The target is a cupin type-2 domain-containing protein, or possibly one domain of it.

Target sequence: MADSDPKAALQRGRFDIGVIAAALPDSATTMLVDTYLTDRPAASARVFRVYRPTPAHYHAGCDEYLYVLSGRGTFWIGDASDEAEFGPGQLLFFERGVVHALPRLIEEPVVFLSVDTPRRAPTDVIFVDPATGTAESFMARNATGSDPA

Starting minibinder: SIAAGMSDAELKAEYEEFSKRVIARWKEVDAKYEKELDAAEAAGSLKAVAAARVKKNQERNELMKEIGQRALELELTKKQFAEWSKPLEKALIQ

Predicted complex (target, then binder):
Amino acid sequence: MADSDPKAALQRGRFDIGVIAAALPDSATTMLVDTYLTDRPAASARVFRVYRPTPAHYHAGCDEYLYVLSGRGTFWIGDASDEAEFGPGQLLFFERGVVHALPRLIEEPVVFLSVDTPRRAPTDVIFVDPATGTAESFMARNATGSDPA
Amino acid sequence: SIAAGMSDAELKAEYEEFSKRVIARWKEVDAKYEKELDAAEAAGSLKAVAAARVKKNQERNELMKEIGQRALELELTKKQFAEWSKPLEKALIQ
């Protein structure tokens, strides 16, 4: 009888990602605004819009998949000297420990479907240059434990 | 400074107690928007569902800002912040 009680929250769902993306605000004071679709230990899924470039950072404990729903910008496809463009329909992948950045937003709105696997700890954001932020200062200013993308 | 004169044990107790209150408010936000989401889904409105999800997450994010601000007020080290936030992390996923 023990763990056979399925009182858990939503165990399946359908999400109209286009409608959700359209509901994100046109402007923000934060680097991004997100909304979770699912949030489980094995993986979490979000839709988020980026309003400002993201600085160089990495995550120690999760891999990150970013599917470009709209917009165009740049990212590091290799090291910082190897900047490439992204656009709709493309998937960006950052394995844990891999330093990444989104240095330029070219065509807005820049919106992603994002999957972190496993679920990212709120404190798991490490900036390459500590002068650009810490997990706690970024959280205090930007209000998400998965900042920045 | 609040942190001045506090031992590690006192800082930990303060931060974890604050975190528990934020977790309780997080659950209240979730319960509030569960009713709104249920109503929007029953009405068949994809736009109302999406708007409620965005509002819910904005209110949740205001609570996370409070956590970050408290960690800065208490001058927690990166190690303290990571270790003492584990109950928060657990609560965020259920």

All structures and outcomes here are model predictions, with no experimental testing behind them.

The first trial introduced L92->Y into the binder, and the result was a large decline in predicted binding. L92, on helix 3, had only grazed the target's D39 and P122. The tyrosine variant could not be placed reliably, so the cause was unclear, and the starting sequence remained the working design.

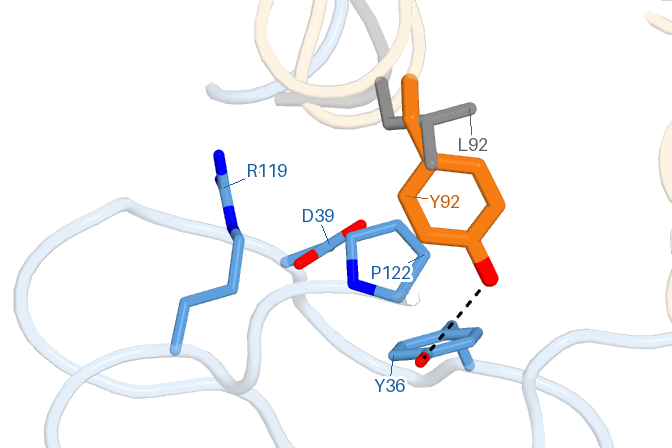
L92->Y near target Y36, D39, R119 and P122, with the old side chain gray, the new one orange and target residues blue. These views use one predicted model apiece and draw its polar contacts as dashes; the text goes by what most predictions agree on, which may be fewer bonds.

The modelled grip of the Q94->L variant loosened sharply. Q94, the binder's terminal residue, had no steady target contact, and the variant had no dependable pose, so contacts did not explain the result.

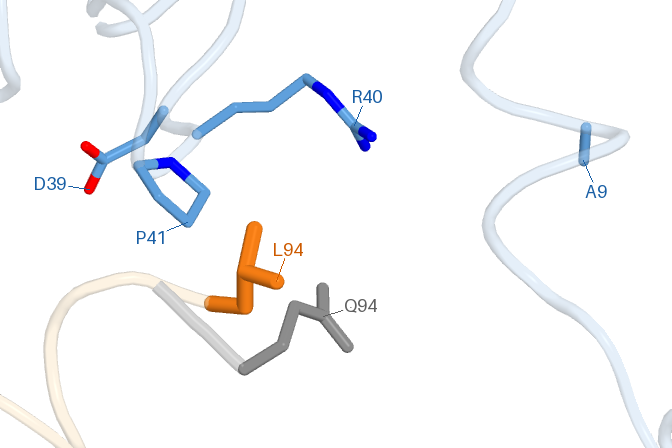
Q94->L near target A9, D39, R40 and P41.

Taken on its own, L92->G appeared to strongly disfavor predicted binding, and the binder's placement became uncertain. Glycine removes the side chain and tends to destabilize helices, so leucine may have mattered more than its light contacts suggested.

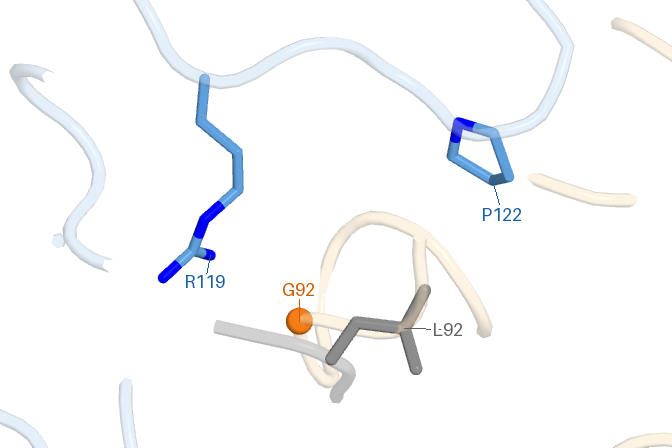
L92->G near target R119 and P122.

The next trial combined L46->S, Q58->L and I93->M, and computed binding declined. On helix 2, serine kept only a trace of L46's contact with the target's D16 and V19, while L58 picked up target V33. M93 traded target P41 for A121 and P122 and made a backbone hydrogen bond to R119. The binder's N61 also lost its hydrogen bond to target D34. No single swap could be blamed, and none was kept.

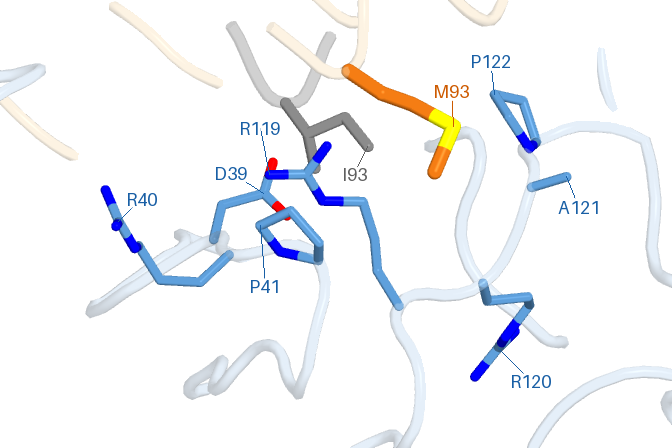
I93->M near target D39, P41, R119, A121 and P122.

The predicted grip of the F81->M variant loosened. The helix 3 phenylalanine had rested against the target's T123, A135, E136 and M139. Methionine lost A135, although the binder's M64 gained target P122. A broad, rigid ring probably covered this patch better than a flexible chain.

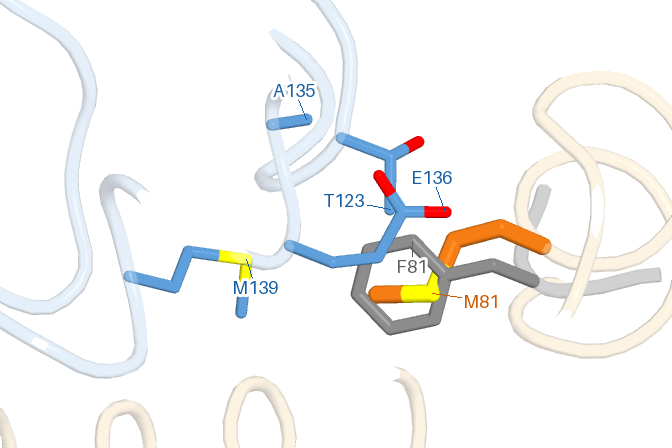
F81->M with target T123, A135, E136 and M139.

By itself, N61->L appeared to weigh heavily against binding in the model. From helix 2, asparagine had hydrogen-bonded to the target's D34 and the backbone of A143. Leucine is similar in size but can make neither bond, which may be why no reliable complex emerged.

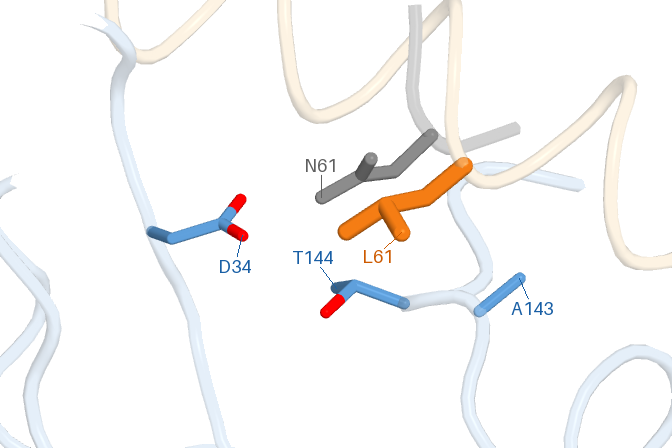
N61->L near target D34, A143 and T144.

Introducing L92->E brought a decline in predicted binding. It put a negative charge close to the target's D39, where leucine had been neutral, and the binder's K65 lost contact with target A143. Repulsion plausibly contributed, though it could not explain the earlier tyrosine and glycine results.

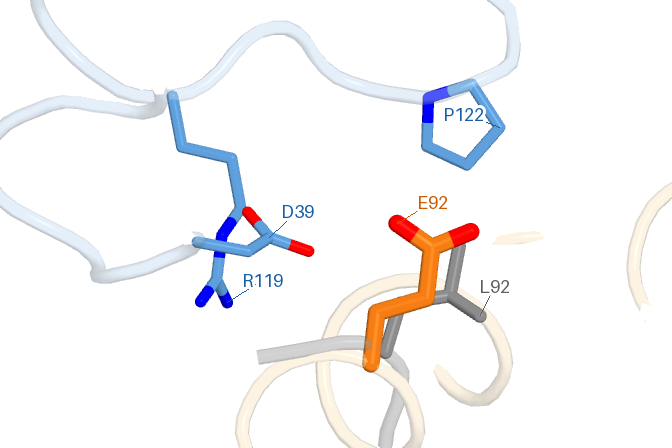
L92->E near target D39, R119 and P122.

The computed grip of the A50->L variant loosened greatly. The helix 2 alanine had sat against the target's V19 and I20. Leucine suits such hydrophobic neighbors chemically but may have been too long for the space, an inference with no trustworthy pose to check it against.

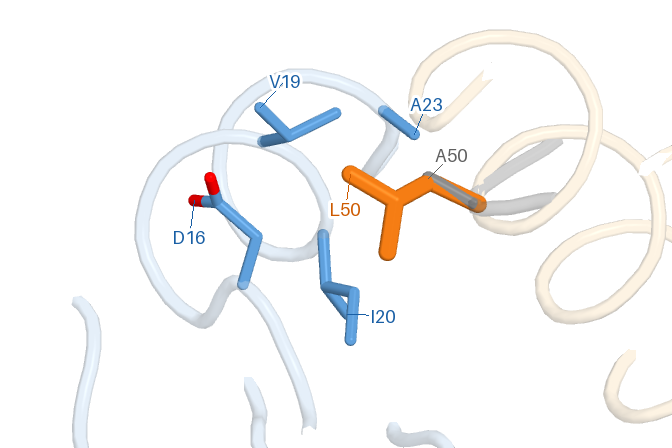
A50->L, laid onto the earlier design's pose, near target D16, V19, I20 and A23.

Taken alone, N57->R appeared to disfavor predicted binding. Asparagine, on helix 2, had hydrogen-bonded to both the side chain and backbone of target D34. Arginine formed a salt bridge with D34, reached target Y36 and hydrogen-bonded to target T144 and S146. However, the binder's N61 lost its bond to D34, and its I93 lost target P41. The long side chain may have won its contacts at the expense of the surrounding fit.

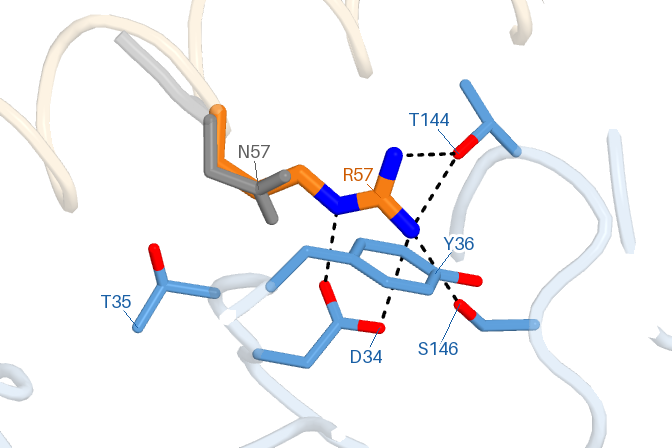
N57->R with target D34, T35, Y36, T144 and S146.

With L72->K, L76->A and F81->Y introduced together, expected binding fell steeply. The binder's L72 had leaned on target E136 and S137, its loop residue L76 had brushed E136, and F81 had covered the adjoining patch. All three swaps reduced hydrophobic character there, but their effects could not be separated, and the pose was unreliable.

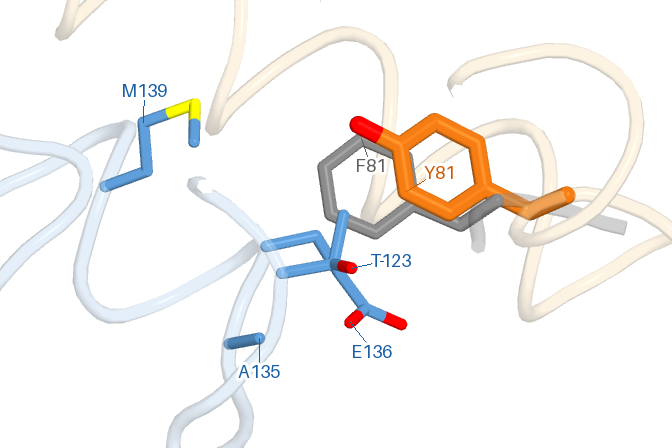
F81->Y, laid onto the earlier design's pose, near target T123, A135, E136 and M139.

The modelled grip of the R53->D variant loosened drastically, leaving no credible pose. On helix 2, arginine had lain against the target's F15 and made a hydrogen bond involving the backbone with target T35. Aspartate is short and charged, probably a poor partner for an aromatic ring.

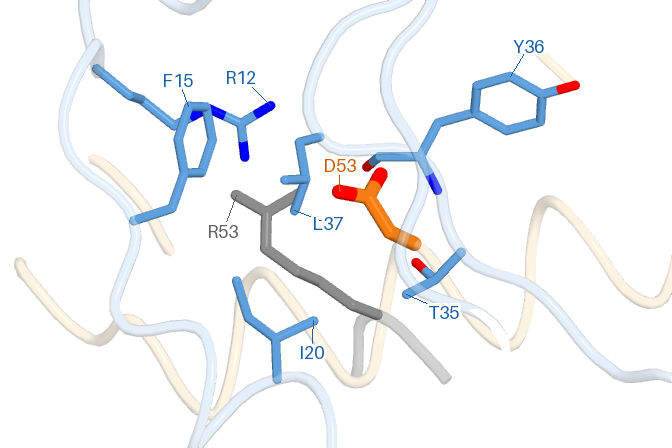
R53->D near target R12, F15, T35 and Y36.

Taken together, A50->V, M64->I and K79->E appeared to favor predicted binding, and this variant became the working design. The binder shifted on the target. V50 met target I20 and A23 instead of V19 and I20, I64 on helix 2 met target P122 instead of M139, and position 79 still had no steady contact. The binder's R53 lost its bond to target T35, and its V54 lost target A23. Compact branched side chains may have seated helix 2 better, but no swap could be credited individually.

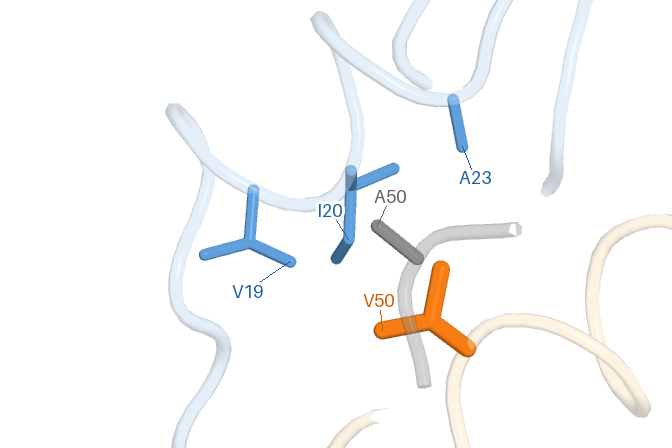
A50->V with target V19, I20 and A23.

Introducing Q94->L into this new working design brought a large decline in computed binding. Glutamine had skimmed the target's P41, and leucine skimmed P41 and R119, while the binder's I64 lost target P122. These small changes hardly explained the size of the drop, but the swap had now fared badly in both backgrounds.

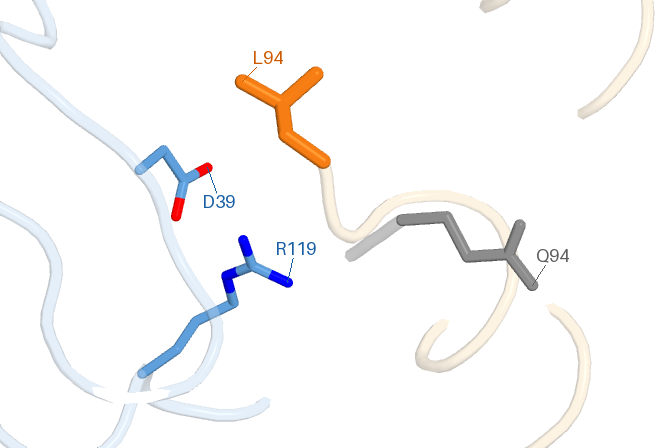
Q94->L near target D39 and R119, with the old binder laid onto the new pose.

When L92->Y was tried again, the predicted grip loosened. Leucine by now sat firmly against the target's P122. Tyrosine kept that contact and added target A121 and R119, with a backbone hydrogen bond to the latter, but the binder shifted. Accommodating the ring may have cost more than those contacts returned.

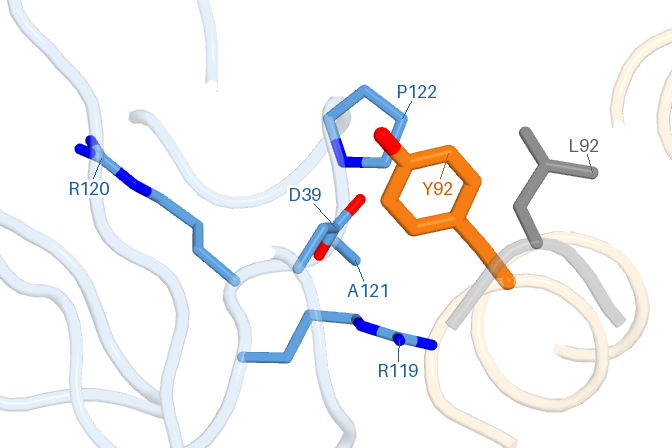
L92->Y with target R119, A121 and P122.

On its own, R53->L appeared to favor modelled binding, and it joined the working design. Arginine had been left only grazing the target's Q11, T35, Y36 and L37. Leucine settled against target F15 as the pose moved, though the binder's L46 lost target V19. Together with the aspartate result, this suggested that nonpolar contact with F15 was what the position needed.

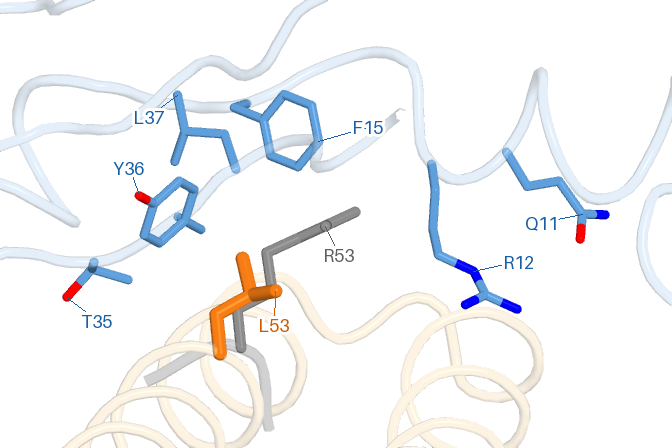
R53->L with target Q11, F15, T35, Y36 and L37.

Introducing D38->E produced essentially no shift in predicted binding, and aspartate stayed. On helix 1, it had formed a salt bridge with the target's R12, which the longer glutamate only brushed. That particular bridge therefore seemed to contribute little.

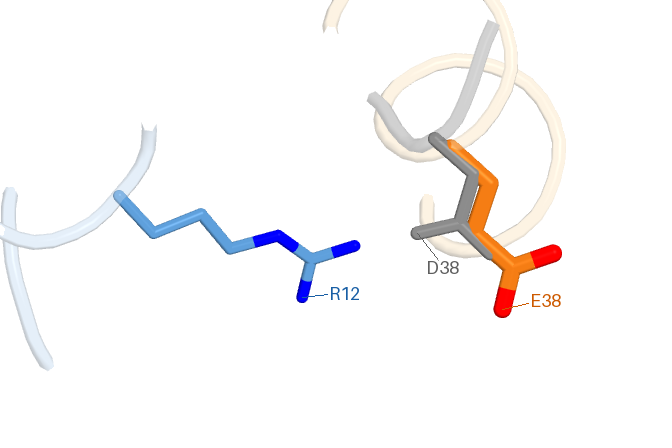
D38->E beside target R12.

The computed grip of the N57->S variant tightened, and the swap was kept. Serine gave up asparagine's two hydrogen bonds to the target's D34 and its contact with T35, bonding instead to the backbone of target Y36. Since arginine had done worse here, a small polar side chain may have let helix 2 sit more comfortably against this strand.

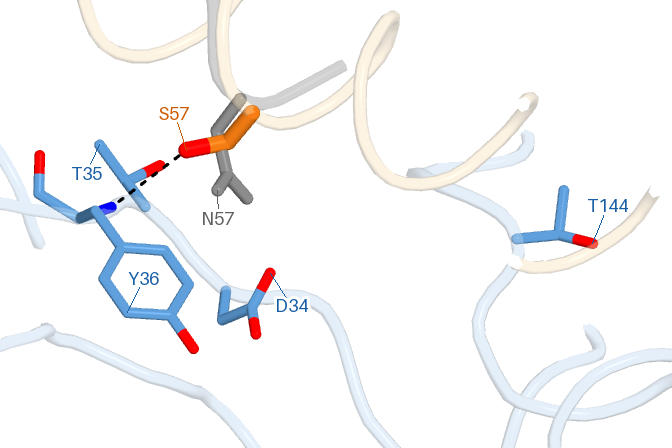
N57->S with target D34, T35, Y36 and T144.

The best design overall carried A50->V, R53->L, N57->S, M64->I and K79->E. Its predicted binding was far better than the start's, with a confidently modelled interface.

Final sequence: SIAAGMSDAELKAEYEEFSKRVIARWKEVDAKYEKELDAAEAAGSLKAVVAALVKKSQERNELIKEIGQRALELELTKEQFAEWSKPLEKALIQ

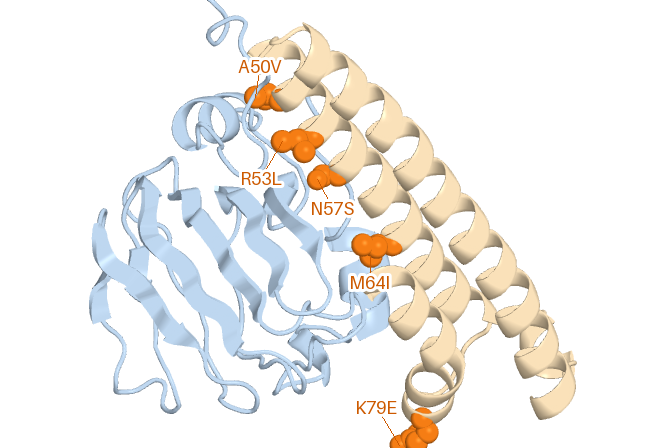
The final complex, with the target pale blue, the binder pale orange and side chains that differ from the start as orange spheres.

For this target, the predictions favored a helix 2 with modest hydrophobic side chains: leucine at binder position 53 against target F15, valine at 50 against target V19 and I20, and isoleucine at 64 against target P122 and M139, though the last two were only tested within a group. They favored polar residues in between, with serine at 57 for the target's Y36 backbone and asparagine at 61 for its D34.

On helix 3, they favored phenylalanine at 81 over target T123, E136 and M139, and leucine at 92 against target P122. The binder's K65, I67, Q69 and L72 also lined the target's E136 to A140 stretch, and its E89 and I93 lined the target's R119 to T123 loop. Salt bridges ran from binder D38 and E41 to target R12, and from binder R60 to target D39. Most of these supporting residues were never varied alone.

The swaps to avoid, according to the predictions, were leucine at 50, 61 or 94, aspartate at 53, arginine at 57, methionine at 81, and tyrosine, glycine or glutamate at 92. Extra contacts from a larger side chain were no guarantee of better predicted binding, especially when neighboring contacts or the pose were disturbed.